A glutamate flanked by arginines marks the site considered here, a mostly helical patch on a bacterial ABM domain-containing protein. The binder is a nanobody, numbered sequentially along its chain rather than by an antibody scheme. Every structure and outcome below is a computed prediction, untested by experiment.

Target sequence: MTACFAVIFTSTRTEGDNGYAEAAERMDLLVREQPGFLGVESVRGADGVGITVSYWQSEAAILAWRQHPEHRLIQERGRLQWYSAFHTRVCKVEREYRFSL

Starting nanobody: EVQLLESGGGEVQPGGSLRLSCAASGFTFSKYFMSWYRQAPGKQREWVSVILDDGLATHAESVKGRFTISRDNAKNTLYLQMSSLRAEDTAVYYCVRDEDEDSEEYTAEDRYWGQGTLVTVKP

Folding the sequences together gives this model.
Amino acid sequence: MTACFAVIFTSTRTEGDNGYAEAAERMDLLVREQPGFLGVESVRGADGVGITVSYWQSEAAILAWRQHPEHRLIQERGRLQWYSAFHTRVCKVEREYRFSL
Amino acid sequence: EVQLLESGGGEVQPGGSLRLSCAASGFTFSKYFMSWYRQAPGKQREWVSVILDDGLATHAESVKGRFTISRDNAKNTLYLQMSSLRAEDTAVYYCVRDEDEDSEEYTAEDRYWGQGTLVTVKP
Repeated sequence: MTACFAVIFTSTRTEGDNGYAEAAERMDLLVREQPGFLGVESVRGADGVGITVSYWQSEAAILAWRQHPEHRLIQERGRLQWYSAFHTRVCKVEREYRFSL
Repeated sequence: EVQLLESGGGEVQPGGSLRLSCAASGFTFSKYFMSWYRQAPGKQREWVSVILDDGLATHAESVKGRFTISRDNAKNTLYLQMSSLRAEDTAVYYCVRDEDEDSEEYTAEDRYWGQGTLVTVKP
């Protein structure tokens, strides 16, 4: 019930936007509406290497998002145009610690 | 044996239209994503459009609004309706079978390519 899962998506972008920014904005809005979504963090370096970590209540929620029709299309477009490489890891969060000033 | 046979290419004037077809055989057509690519003289192959097994589709920005990909699963046929053609659309167009998202080992090398059909847009 308090389980938290993380999906770590590491990628390398190809050159040019090619519609990526608009699609990324749409996916950011859409994922926040998904059942079981807990949050997302993302960074991309100047060399095109990016890391996106999304957080989920369950593996079932992760699967439902992966199977979402709009997300499936965007994932395929990424394979076809936006990324030269990527990998995804699905992780269970076993411990969490926080600090802030 | 997987076969992809493109047809419908030809010579057109700027602003004209063509409809490309790709007859597919040797696999369960309805389970695969299908794409069109093109290669202009002296250039690398570039992705044009993709259609998923459920019919959802998207197009490269350079052809958005002018080209429409479609499929007829009953006829095992992929289509590309091209309109408002321009000289820069001159290329050999390839029908491509992609893998679906469930493949754990899918790479660009796993695509199966047709022989291509030439589209020439005259200046």

The glutamate is the target's Glu76, and its neighbours include Arg72, Arg77 and Arg79, along with the nonpolar Pro69, Leu73 and Leu80. Each step is compared with the reference, the best design so far, which begins as the starting nanobody.

Mutating glutamate 101 to glutamine in the binder's CDR3 is predicted to be tolerated, and the reference stays. Glu101 lies against the target's Arg72 and forms a salt bridge with it, whereas Gln101 only grazes it. That bridge seems to contribute little.

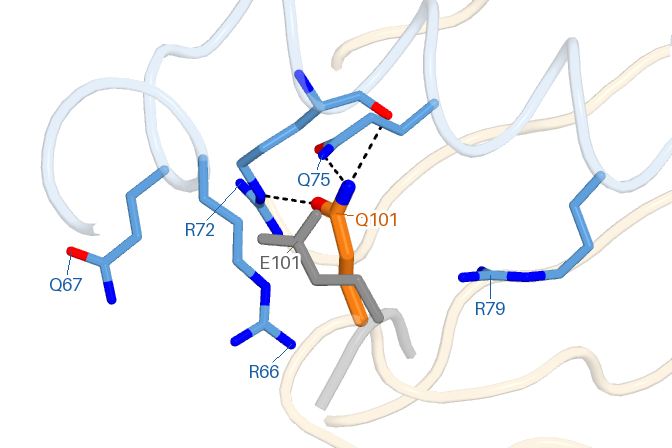
Glutamate 101 to glutamine, with the old side chain gray, the new one orange and target residues, including Arg72 and Arg79, blue. Dashes in these pictures mark polar contacts in a single prediction; a bond that most other predictions lack is treated as absent in the text.

Threonine 58 to aspartate in CDR2, together with glutamate 101 to serine, scores far above the reference and replaces it. Asp58 keeps the threonine's contacts with the target's Leu73 and Arg77 and adds a salt bridge to Arg77, while Ser101 gives up the bridge to Arg72. Nearby, the binder's Glu61 loses its bridge to Arg77, its Lys64 comes close to that like charge, and its Leu56 leaves Leu73. The new charge pair is a plausible cause, though this step alone cannot separate the mutations.

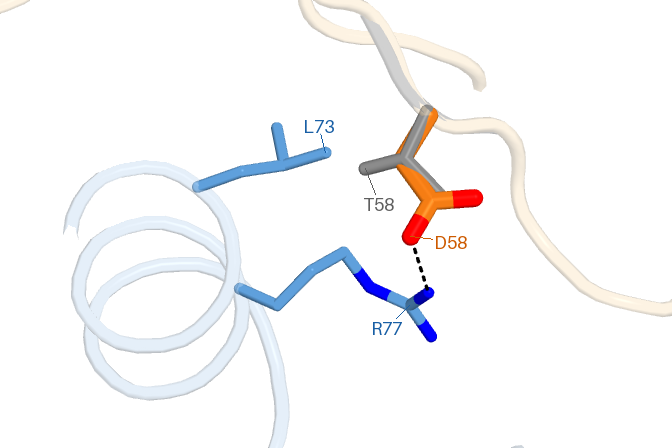
Threonine 58 to aspartate, beside the target's Leu73 and Arg77.

Changing leucine 52 to phenylalanine in CDR2 is predicted to be strongly damaging. Both side chains rest against the target's Arg72, Leu73 and Glu76, so the contacts do not explain the drop. A rigid ring may fit this space less well than a branched aliphatic chain.

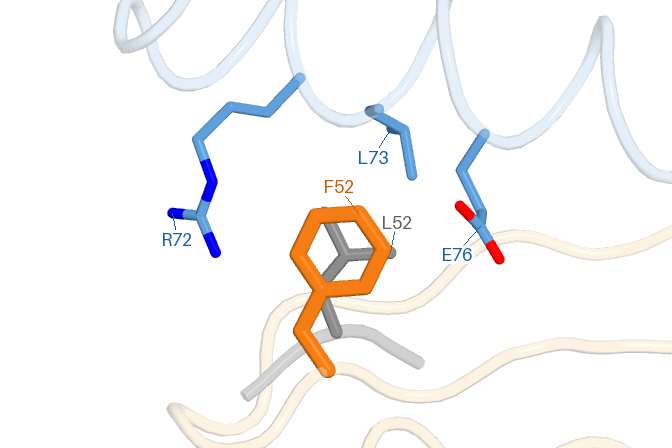
Leucine 52 to phenylalanine, with the target's Arg72, Leu73 and Glu76.

The next step combines phenylalanine 33 to alanine in CDR1 with aspartate 58 to phenylalanine, and it scores far below the reference. The variant cannot be placed reliably on the target, so its contacts are unknown. It removes both the ring that meets the target's Glu76 and the charge that pairs with Arg77, and either loss could matter.

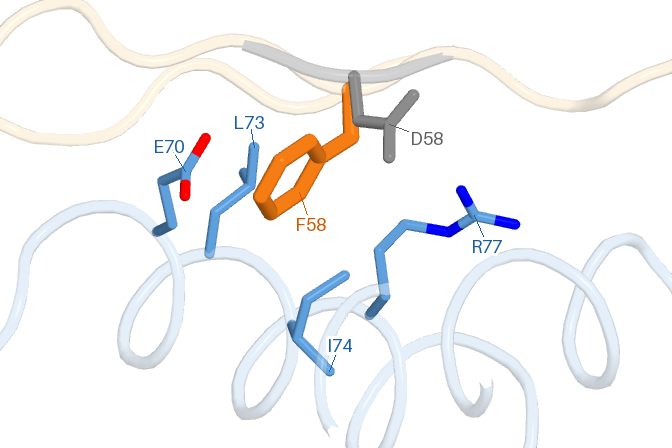
Aspartate 58 to phenylalanine, with the variant laid onto the earlier design's pose near the target's Leu73 and Arg77.

Phenylalanine 33 to lysine scores below the reference. Lys33 stays against the target's Glu76 and forms a salt bridge with it, but also brings positive charge near Arg79. Among other shifts, the binder's Leu52 and Asp58 lose contact with the target's Leu73. The added bridge apparently does not make up for the missing ring and the looser packing.

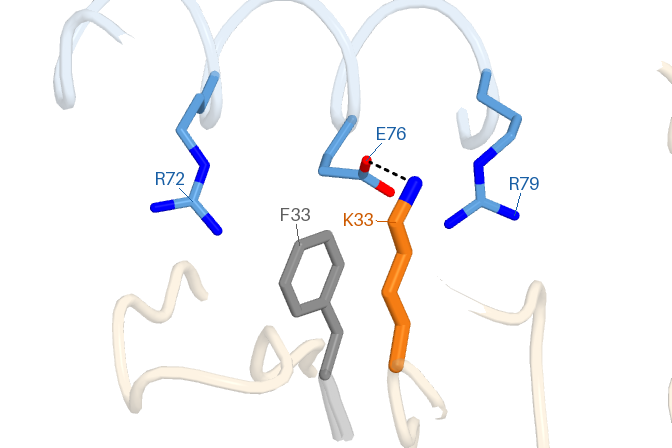
Phenylalanine 33 to lysine, among the target's Arg72, Glu76 and Arg79.

With histidine 59 to glutamine in CDR2, the design scores level with the reference, and the mutation is not kept. Either residue only brushes the target's Arg77, which suggests little at stake here.

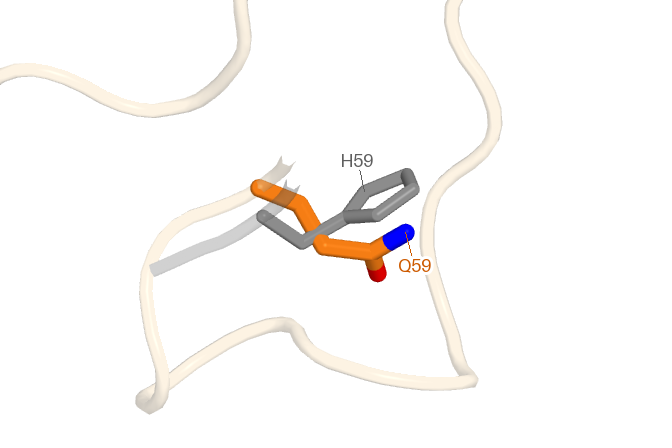
Histidine 59 to glutamine, with no target residue close enough to draw.

Aspartate 58 to leucine is predicted to be severely damaging. Leu58 touches the target's Leu73, Glu76 and Arg77 but cannot form the salt bridge. Although the binder's Leu56 regains Leu73, its framework Trp47 loses Arg77 and Gln81, and its Val50 loses Leu80. A small acidic side chain appears to suit this position, perhaps because it also keeps the neighbouring hydrophobic residues seated.

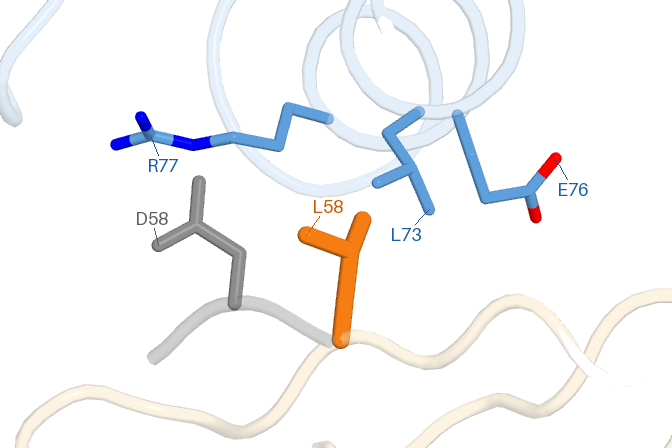
Aspartate 58 to leucine, with the target's Leu73, Glu76 and Arg77.

In CDR1, serine 35 to lysine scores below the reference. Ser35 scarcely reaches the target's Leu80, while Lys35 lies against it and forms a salt bridge with Glu76. These gains do not account for the result. One possibility is that fitting a long, charged chain into a serine's space costs more than the bridge returns.

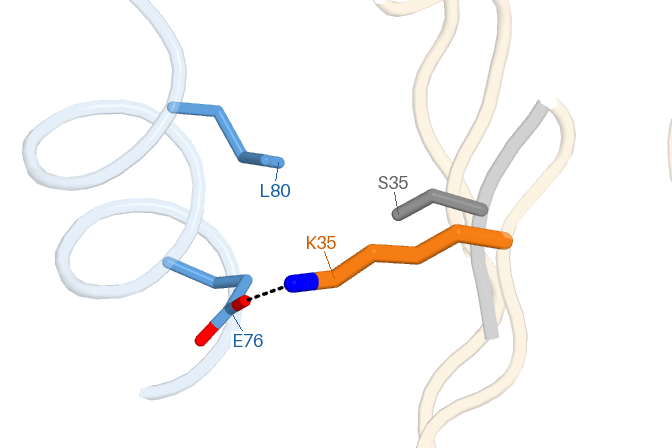
Serine 35 to lysine, near the target's Glu76 and Leu80.

Mutating leucine 52 to tryptophan gives a design that scores far below the reference. Leucine's contacts with the target's Arg72, Leu73 and Glu76 give way to an arrangement too uncertain to interpret. Taken with the phenylalanine result, this suggests that position 52 has little room for aromatic bulk.

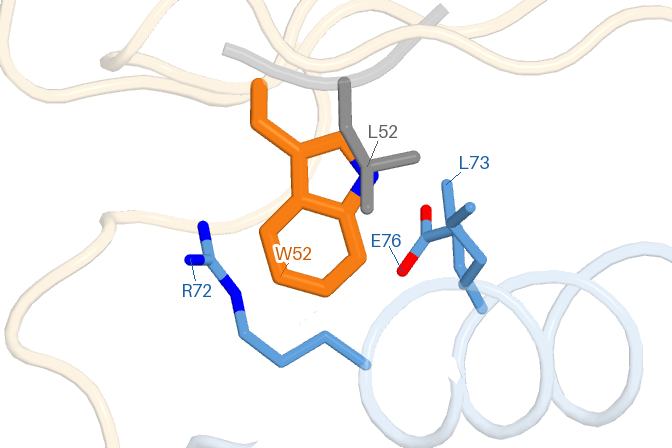
Leucine 52 to tryptophan, shown with the target's Arg72, Leu73 and Glu76.

Serine 101 to glutamine is predicted to be neutral, so serine stays. Both make only marginal contact with the target's Arg72. This variant differs from the earlier Gln101 design only at position 58, which points to Asp58 as the source of the large gain from the paired mutations.

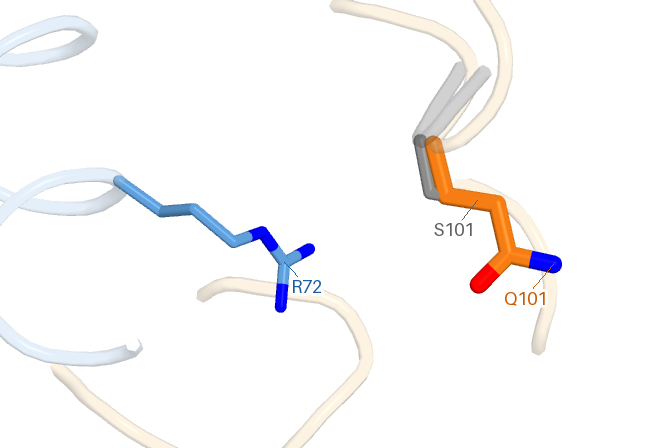
Serine 101 to glutamine, beside the target's Arg72.

Leucine 56 to methionine in CDR2 is predicted to be advantageous, and the variant becomes the reference. Leu56 touches only the target's Pro69, whereas Met56 extends across Pro69, Glu70 and Leu73. The longer, unbranched chain probably follows the helix surface more closely.

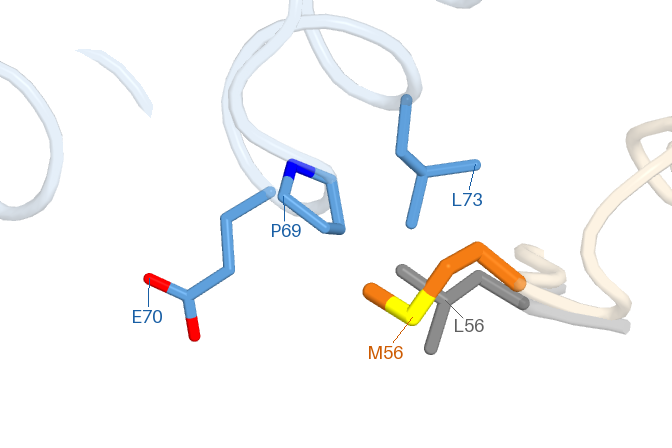
Leucine 56 to methionine, with the target's Pro69, Glu70 and Leu73.

A charge reversal in CDR3, glutamate 99 to arginine, scores above the reference and is carried forward. Glu99 forms a salt bridge with the target's Arg79 but sits near the like charge of Glu76. Arg99 inverts this, bridging to Glu76 while lying against the positive Arg79. Each residue faces both attraction and repulsion, so the gain suggests that Glu76 is the more useful partner from this position.

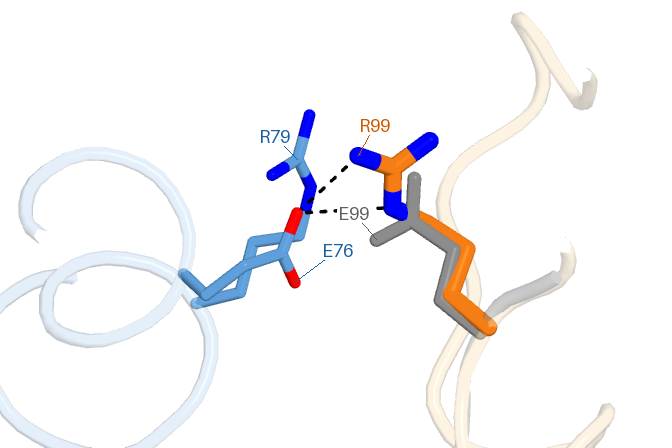
Glutamate 99 to arginine, with the target's Glu76 and Arg79.

Together, phenylalanine 33 to tryptophan and aspartate 54 to phenylalanine in CDR2 are predicted to be highly damaging. The ring at 33 shifts from the target's Glu76 to Arg72 and Leu73, and position 54 trades its salt bridge with Arg72 for contact with Pro69. The binder's Leu52 also loses Arg72 and Glu76, and its Val50 loses Leu80. The interface appears to rearrange, and neither mutation can be blamed alone.

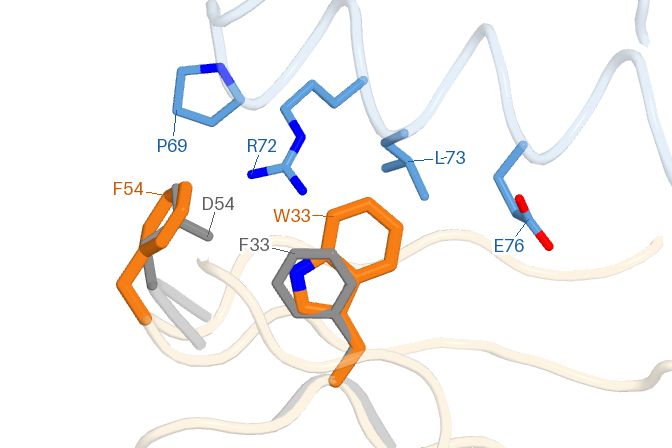
Phenylalanine 33 to tryptophan and aspartate 54 to phenylalanine, with the old binder laid onto the new pose by the target's Pro69, Arg72, Leu73 and Glu76.

Phenylalanine 33 to glutamate scores below the reference. Glu33 gains a salt bridge with the target's Arg72 but presses a negative charge against Glu76, where the neutral ring sits in the reference. Since lysine also falls short, a likely reading is that either charge meets a repelling neighbour here, while phenylalanine packs without that cost.

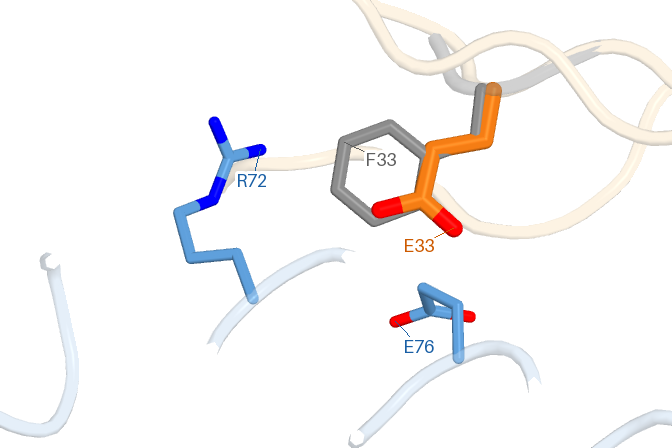
Phenylalanine 33 to glutamate, beside the target's Arg72 and Glu76.

Pairing phenylalanine 33 to tyrosine with methionine 56 to leucine is predicted to be damaging. Tyr33 keeps the contact with the target's Glu76 and adds a hydrogen bond to Arg72, while Leu56 retreats to Pro69 alone. Undoing the earlier methionine gain could explain the decline, so the tyrosine's own effect remains open.

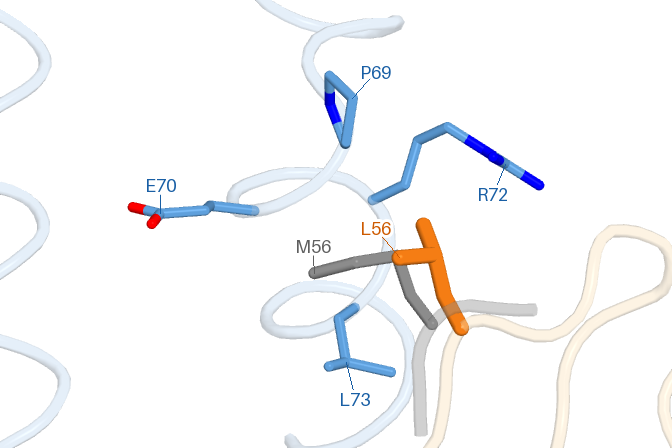
Methionine 56 to leucine, with the target's Pro69, Glu70, Arg72 and Leu73.

Tyrosine 106 to threonine in CDR3 scores about the same as the reference and is not adopted. Tyr106 rests against the target's Arg79 in the starting design but hardly reaches it in the reference, and Thr106 is similarly peripheral. The ring seems dispensable.

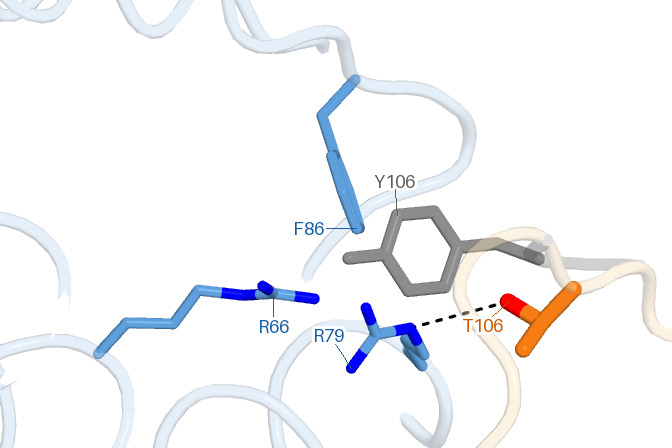
Tyrosine 106 to threonine, near the target's Arg66, Arg79 and Phe86.

The best design overall carries Met56, Asp58, Arg99 and Ser101. It scores far above the start, and its interface is predicted with confidence.

Final nanobody: EVQLLESGGGEVQPGGSLRLSCAASGFTFSKYFMSWYRQAPGKQREWVSVILDDGMADHAESVKGRFTISRDNAKNTLYLQMSSLRAEDTAVYYCVRDRDSDSEEYTAEDRYWGQGTLVTVKP

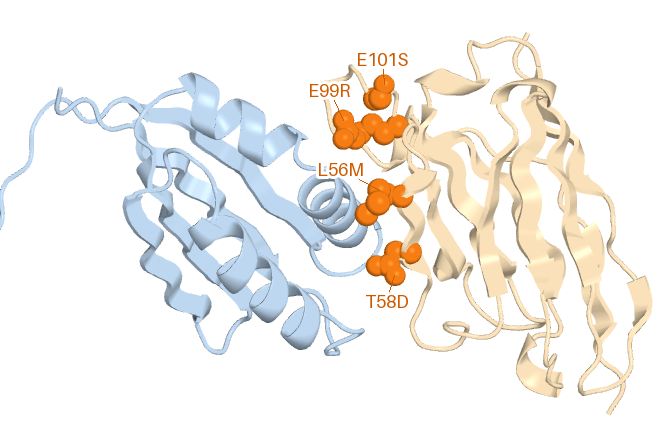
The whole final complex, with the target pale blue, the binder pale orange and side chains that differ from the start as orange spheres.

Against this target, the predictions favor a binder that matches the charges along the helix while fitting closely over its nonpolar surface. The clearest preference is for aspartate at binder position 58, opposite the target's Arg77, with further gains from a flexible methionine at 56, over Pro69, Glu70 and Leu73, and an arginine at 99, facing Glu76. Leucine at 52 and phenylalanine at 33 supply the central packing. The binder's Asp53 and Asp54 pair with the target's Arg72, and its Trp47 and Val50 cover Leu80, although none of these is varied alone. Binder positions 59, 101 and 106 accept the substitutions tried.

The predictions disfavor aromatic bulk at 52, a hydrophobic replacement at 58, either charge at 33 and lysine at 35. A new salt bridge is not enough on its own, since several variants gain one and still score below the reference. On a surface where opposite charges lie so close together, each charged side chain has to be judged by all its neighbours and by the packing it displaces.